# Side-chain swaps in a minibinder against SoxS

The starting design was a 69-residue helical minibinder, modelled against the regulatory protein SoxS from Neisseriales.

Target sequence: MNMPLQQPHLVSDLPAVRAMAALFDHLPDVVFAVKDLDSRYLALSEGCVHRCALRNRVQAEGRTAHELFPHAMANRYREQDSLLFAERLPLRNRLDLTVYPDGSPGWCLTSKQPLLHPDGRLLGLVCISKDLADLTRERLLDARFAACVDHIQAHYHRPLHLEELCDLSGLSIGQLDRRMKRVFQLCAGDFIRRTRMEAACHAIRHSRRPLADIAAGCGFSDQSALTRLCRQLLGLSPRQLRWQALAAQQT

Starting binder: DFIESFLEIIMVMFDDDQVIELMRILIEILRDLADEDGDGEETRRDLRIVERVYRAILRRWRRRRRRRR

Predicted structure:
Amino acid sequence: MNMPLQQPHLVSDLPAVRAMAALFDHLPDVVFAVKDLDSRYLALSEGCVHRCALRNRVQAEGRTAHELFPHAMANRYREQDSLLFAERLPLRNRLDLTVYPDGSPGWCLTSKQPLLHPDGRLLGLVCISKDLADLTRERLLDARFAACVDHIQAHYHRPLHLEELCDLSGLSIGQLDRRMKRVFQLCAGDFIRRTRMEAACHAIRHSRRPLADIAAGCGFSDQSALTRLCRQLLGLSPRQLRWQALAAQQT
Amino acid sequence: DFIESFLEIIMVMFDDDQVIELMRILIEILRDLADEDGDGEETRRDLRIVERVYRAILRRWRRRRRRRR
């Protein structure tokens, strides 16, 4: 018997959700949360409760990020959630700024996944956020670096020039690549290529746009470049990826 | 379902050594919850899923370590 996610106390009673929350209580640097389609918290780990400066889970359940976090952070979280719900596309290791209960800023990597009923109906999302406390203390991350990462993720569809990334971050290309590698295990160039591939995969799976148009729209030089990277990263051609997505929709 | 979605995120965010340790802890948590509920059919189903995935990851991880040697 499936419980509706629109009833927060019922979701938090699910054994899988309780088990996940308990798992992440062993990891104080990790925030775990489940949200419904209105981005209301249905379940959360003790790390998440602590991040909100609350005493227990009950005080957070059913509430929104705007009721729990500073408005700038809450706006960003809601924008991420809304995009995820509209596109049904997971977010993987997005670099976010957070504020701890003592008022100090910090950096984290956040992943979010759509939560689907077996019949395909969207129920909400799962969110896991991992602190980058060591990198924060080393002062390797700042608002300019984060803005540079955001710029790549917003503008990957067009040529991104070395000088504009260096200007945004205030770093030389060598410094930028070293920080990108510490955070993402990718240099700036590879991060751009990965970002383009993620966008292309979404378009391939969720549209019938010609593959050449997708390649151009996602910032690839041509369809051959898209195909090579797709095979390199996924082991499949774009055509094979589309076929799999269409086959899944028949069920 | 929920458990499969959680496992997907864990495998993306953590390295193989961490994933193996996290899944071992998760198995113990699920065993405790199944015992607490007595007839916890849903919990035992989730446990079987996690155990299956854990064995597959552990086998793959052990093969990679042997090749490096």

The binder's first helix lay against the target's strands, with binder I9 and M13 both on target I128. Binder F14, in the following loop, met target F24, V30 and K130. The second helix ran along target A19 to L27, mainly through leucines and isoleucines. All structures and binding outcomes here are computational estimates, and none was measured.

## Round 1: E8H and L30V

With E8H in the first helix and L30V in the second, predicted affinity stayed about level. Binder E8 had hydrogen-bonded to target Q113, whereas histidine found no steady partner. The shorter valine at binder position 30 only grazed target A19, where leucine had packed. Neither contact seemed essential, and the starting design remained the best so far.

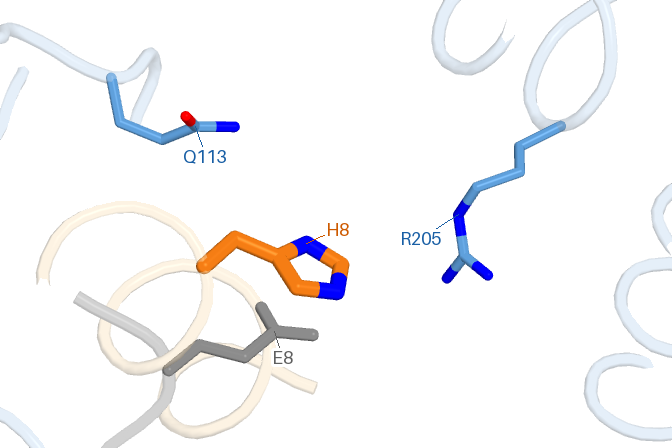
E8H beside target Q113 and R205, with the old side chain in gray, the new one in orange and target residues in blue. Only one of the repeated predictions is pictured each time, with dashes for its possible hydrogen bonds; only those that persist from model to model count as bonds in the text.

## Round 2: E8V and F14L

Pairing E8V with F14L was predicted to weaken binding greatly. The binder no longer had a reliable modelled position, so the new contacts could not be read. Valine gave up the hydrogen bond to target Q113, and leucine replaced the ring that had met target F24, V30 and K130. Since round 1 had tolerated losing that bond, the ring is a plausible suspect, though valine's poor fit in helices could also matter. Both swaps were dropped.

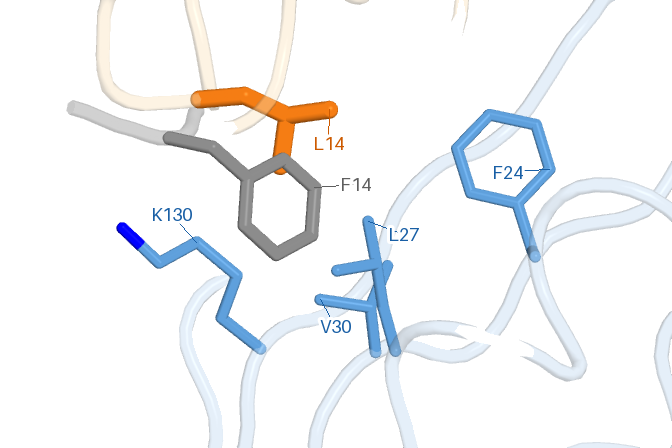
F14L with target F24, L27, V30 and K130.

## Round 3: F6Y and L22W

F6Y and L22W together had a strongly negative predicted effect. Again no dependable pose emerged. Binder F6 had rested on target M20 and F32, and binder L22 on target L23 and L27. A hydroxyl on the first greasy patch or a bulky indole on the second may have been hard to accommodate. Neither was kept.

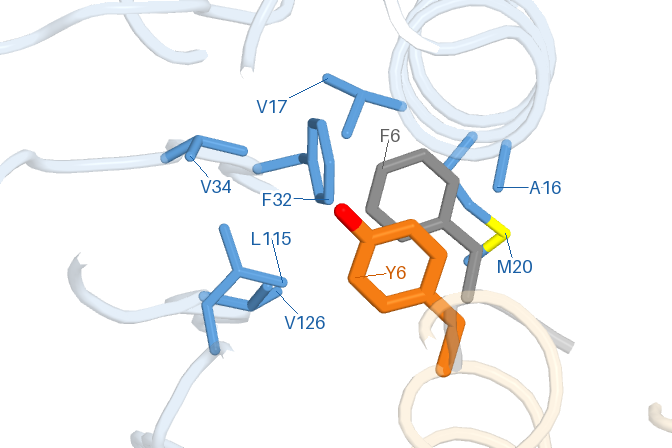
F6Y with target A16, V17, M20, F32, V34, L115 and V126.

## Round 4: S5N and T43N

Predicted affinity fell sharply with S5N in the first helix and T43N in the third. Both old residues had only skimmed the target. Binder N5 now packed on target Q113 and hydrogen-bonded to H206, while binder N43 leaned on target P15. Binder E8 traded its bond to target Q113 for a salt bridge with R205, and binder I9 lost target V126 and I128. That lost hydrophobic packing may have contributed, but the contacts do not clearly explain so large a fall. The starting design stayed.

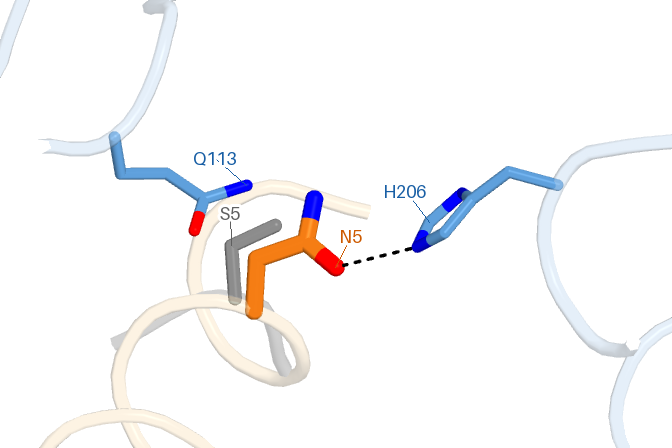
S5N with target Q113 and H206, the old binder overlaid on the new pose.

## Round 5: S5D and L22M

The combination of S5D and L22M was predicted to strengthen binding. Aspartate packed against target Q113, which serine had only brushed. Methionine kept leucine's contacts with target L23 and L27 and added F24, perhaps because its long, flexible chain could reach further across the patch. Binder E8 switched from target Q113 to a salt bridge with R205, and binder V12 moved from target R92 to N93. The credit could not be divided, and both swaps were carried forward in the new best design so far.

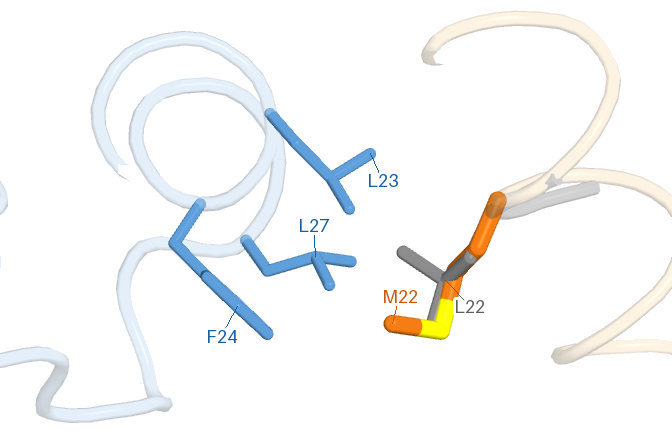
L22M with target L23, F24 and L27, the old binder overlaid on the new pose.

## Round 6: I9K and D46K

The variant with I9K and D46K was predicted to bind worse. It adopted a different pose. Binder I9 had packed on target Q113 and I128, but the lysine lay on target A19. In the third helix, binder D46 had just grazed target A16, whereas K46 hydrogen-bonded to the backbone of target L23 and D25. Burying a charge against target I128 would be costly, which may explain the move. The pair was discarded.

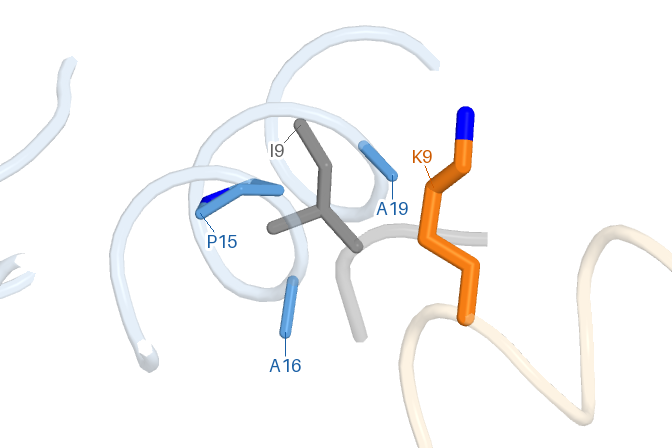
I9K with target P15, A16 and A19, the old binder overlaid on the new pose.

## Round 7: F2A and V12E

F2A with V12E left predicted binding essentially unchanged. Alanine surrendered most of binder F2's packing on target A16, V17, M20, L115 and V126. Binder V12 had touched target N93 and E198. Glutamate there formed a salt bridge with target R92 and a backbone hydrogen bond with N93, but sat close to the like charge of E198. Gains and losses may have cancelled, and the round 5 design stood.

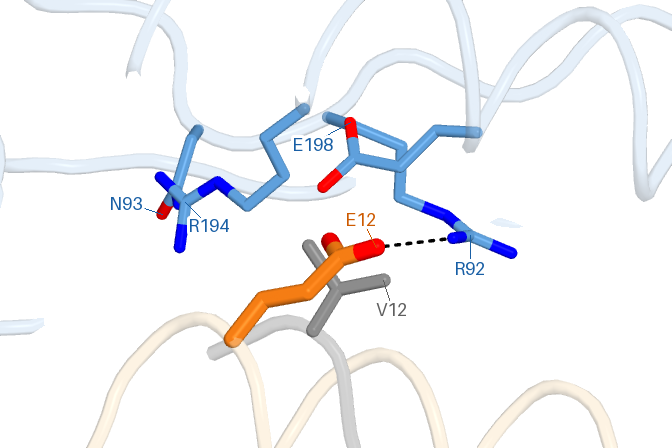
V12E with target R92, N93, R194 and E198.

## Round 8: M22I and D37P

The predicted effect of M22I with the loop swap D37P was negative. Isoleucine held target L23 and L27 but lost F24, consistent with a shorter, branched chain lacking methionine's reach. Proline gave up binder D37's faint contact with target R18 and may also have constrained the loop. Neither swap was adopted.

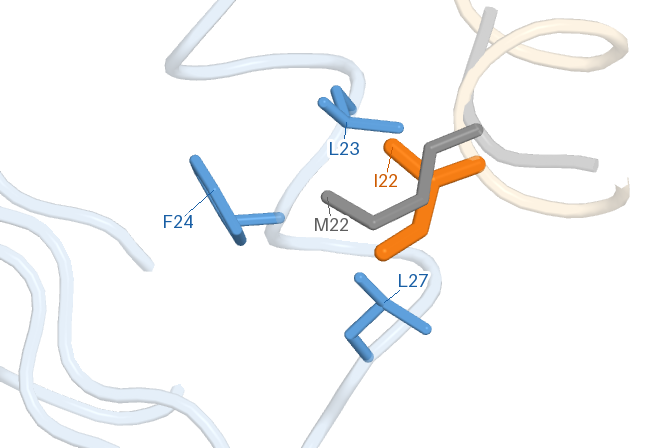
M22I with target L23, F24 and L27.

## Round 9: D5S and L30V

Restoring serine through D5S, alongside L30V, lowered predicted affinity. Serine made only glancing contact with target Q113, and valine had no steady hold on target A19. The pose shifted, taking binder L26 and I29 off target A19 as well. L30V had been tolerated in round 1, which suggests that the aspartate mattered, although the background differed. Binder D5 and L30 were retained.

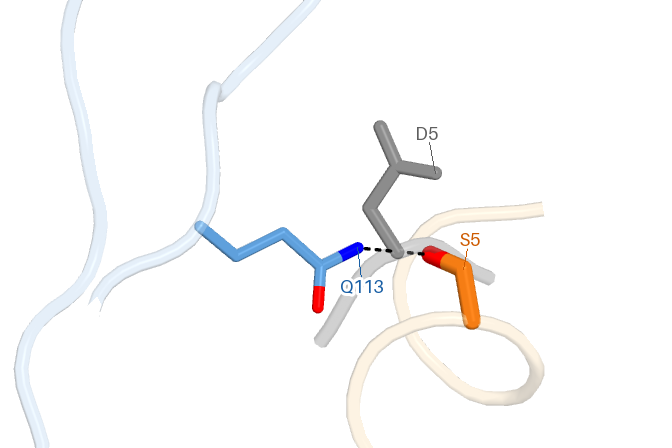
D5S with target Q113.

## Round 10: M22F and E42W

M22F and E42W were predicted to weaken binding substantially. Phenylalanine touched target L23 and L27 but missed F24. In the third helix, tryptophan packed on target P118, whereas binder E42 had grazed target P15. Binder I25 lost target H26, and binder E36 lost its salt bridge with target R18. As in round 3, a ring at binder position 22 accompanied a large fall, hinting at a poor fit, though both rings came with a second swap. The pair was set aside.

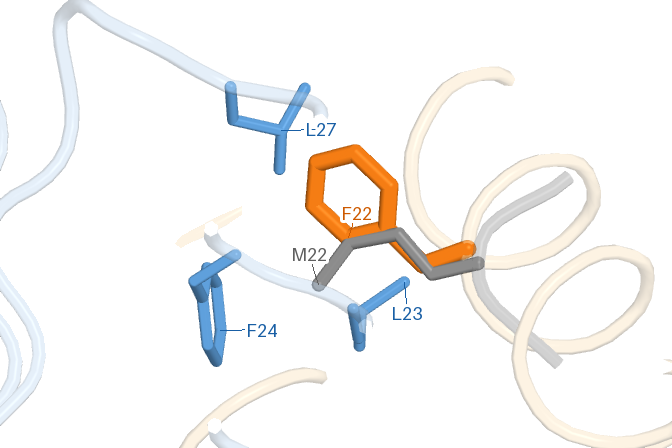
M22F with target L23, F24 and L27.

## Round 11: F6M and V12F

With F6M and V12F, both in the first helix, predicted affinity rose. Binder F6 had been lying on target M20, L23, F24 and I128, and methionine settled on M20, Q113 and V126. Binder F12 reached well beyond valine, packing on target R194, M197, E198 and L234, with backbone hydrogen bonds to N93 and R194. A large ring plausibly suits this surface, where hydrophobic residues adjoin the carbon stems of charged ones.

Binder D5 also gained a salt bridge with target R205, while binder M13 lost its backbone bond to target K130. Neither swap was tested alone, and both entered the best design so far.

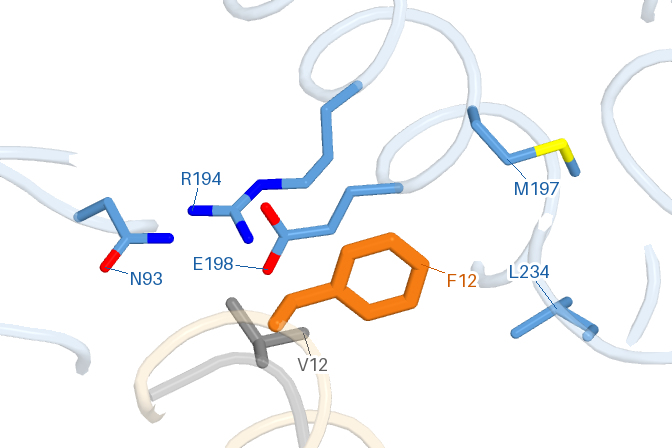
V12F with target N93, R194, M197, E198 and L234.

## Round 12: F14V and R60Q

A design carrying F14V and R60Q was predicted to bind worse. Binder F14 had packed on target V30, I128 and K130, but valine scarcely reached K130. In the third helix, glutamine lost binder R60's hydrogen bond to the backbone of target L233. Binder M13 also slipped off target L109 and T110. Together with round 2, this suggests that the loop benefits from a full aromatic ring, though R60Q may share the blame. Both swaps were dropped.

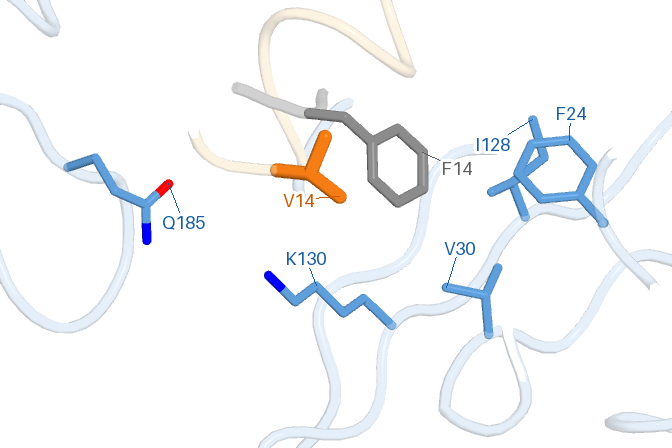
F14V with target F24, V30, I128, K130 and Q185.

## Round 13: I10N and D39Y

I10N and D39Y had a roughly neutral predicted effect. Asparagine gave up binder I10's packing on target F24 for light contacts. In the loop, tyrosine reached target P15, where binder D39 had had no steady partner. Either both changes mattered little or they offset each other, and neither was carried forward.

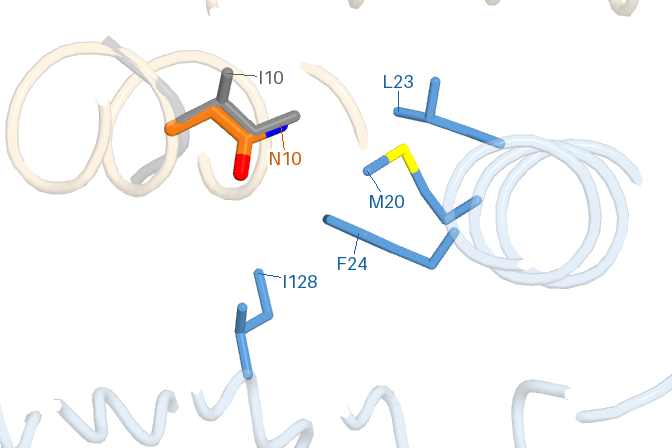
I10N with target M20, L23, F24 and I128.

## Round 14: F2V and D39G

Predicted affinity fell with F2V and D39G. Valine left most of binder F2's patch, touching target L14 and L115 and making a backbone hydrogen bond with L116. The pose shifted, and binder D5 lost target Q113, R205 and H206. Binder position 39 had no steady contact before or after. Because alanine at position 2 had been tolerated in round 7, losing the ring is an incomplete explanation, and valine's branching or glycine's flexibility may have contributed. The round 11 design stood.

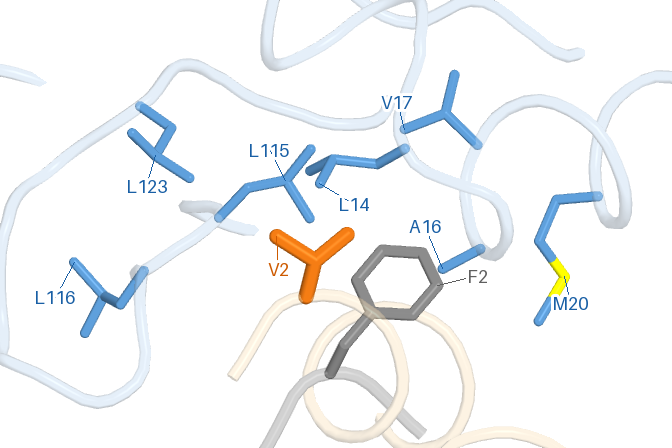
F2V with target L14, A16, V17, M20, L115, L116 and L123.

## Round 15: I9T and L30M

I9T and L30M made little difference to predicted affinity. Threonine exchanged isoleucine's packing on target Q113 and I128 for a hydrogen bond to Q113, while binder M6 picked up target F32 and I128, perhaps compensating. Methionine at binder position 30 met target A19 more lightly than leucine had. Neither swap was retained.

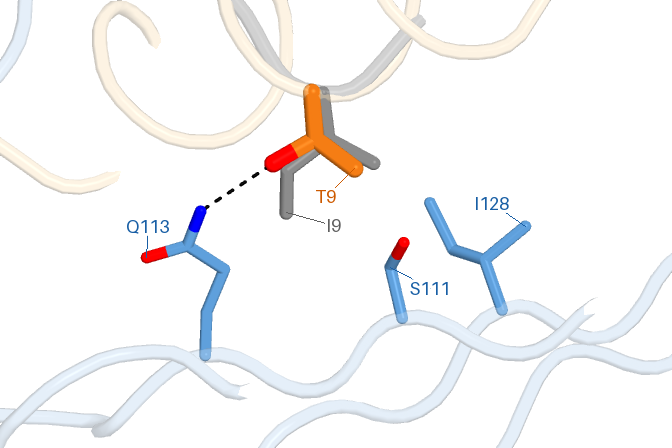
I9T with target S111, Q113 and I128.

## The resulting design

The best design overall came from round 11 and carried S5D, F6M, V12F and L22M. It was predicted to bind far better than the start, with a confidently modelled interface.

Final binder: DFIEDMLEIIMFMFDDDQVIEMMRILIEILRDLADEDGDGEETRRDLRIVERVYRAILRRWRRRRRRRR

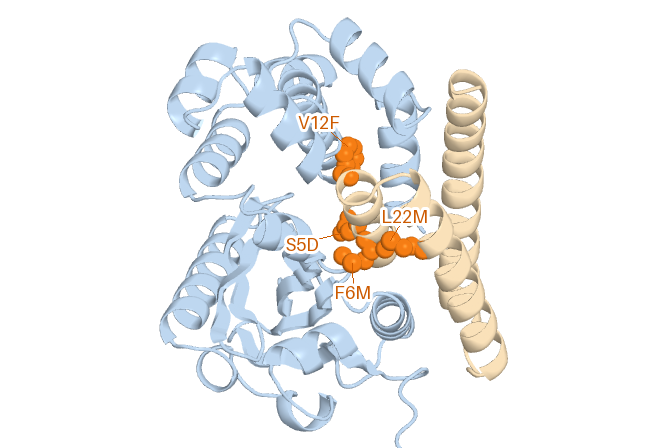
The final complex, with the target in pale blue, the binder in pale orange and the changed side chains as orange spheres.

## What this target wants from a binder

Since the swaps came in pairs, these preferences are inferences. The predictions favored a hydrophobic first helix, with binder M6, I9 and M13 covering the strands around target V126 and I128. They favored aromatic rings at binder position 12, against target M197 and L234, and at position 14, against target V30 and K130. Binder D5 and E8 supplied acidic partners for target R205, although E8 was replaceable early on.

On the second helix, the predictions favored flexible methionine at binder position 22, spanning target L23, F24 and L27, with binder I25, L26 and I29 continuing the hydrophobic face. Binder positions 10 and 30 appeared more forgiving, and position 9 accepted a small, uncharged polar residue.

The predictions argued against rings or isoleucine at binder position 22, lysine at 9 and smaller side chains at 14. Tyrosine at 6, valine at 2 and asparagine at 5 also appeared only in designs predicted to bind worse.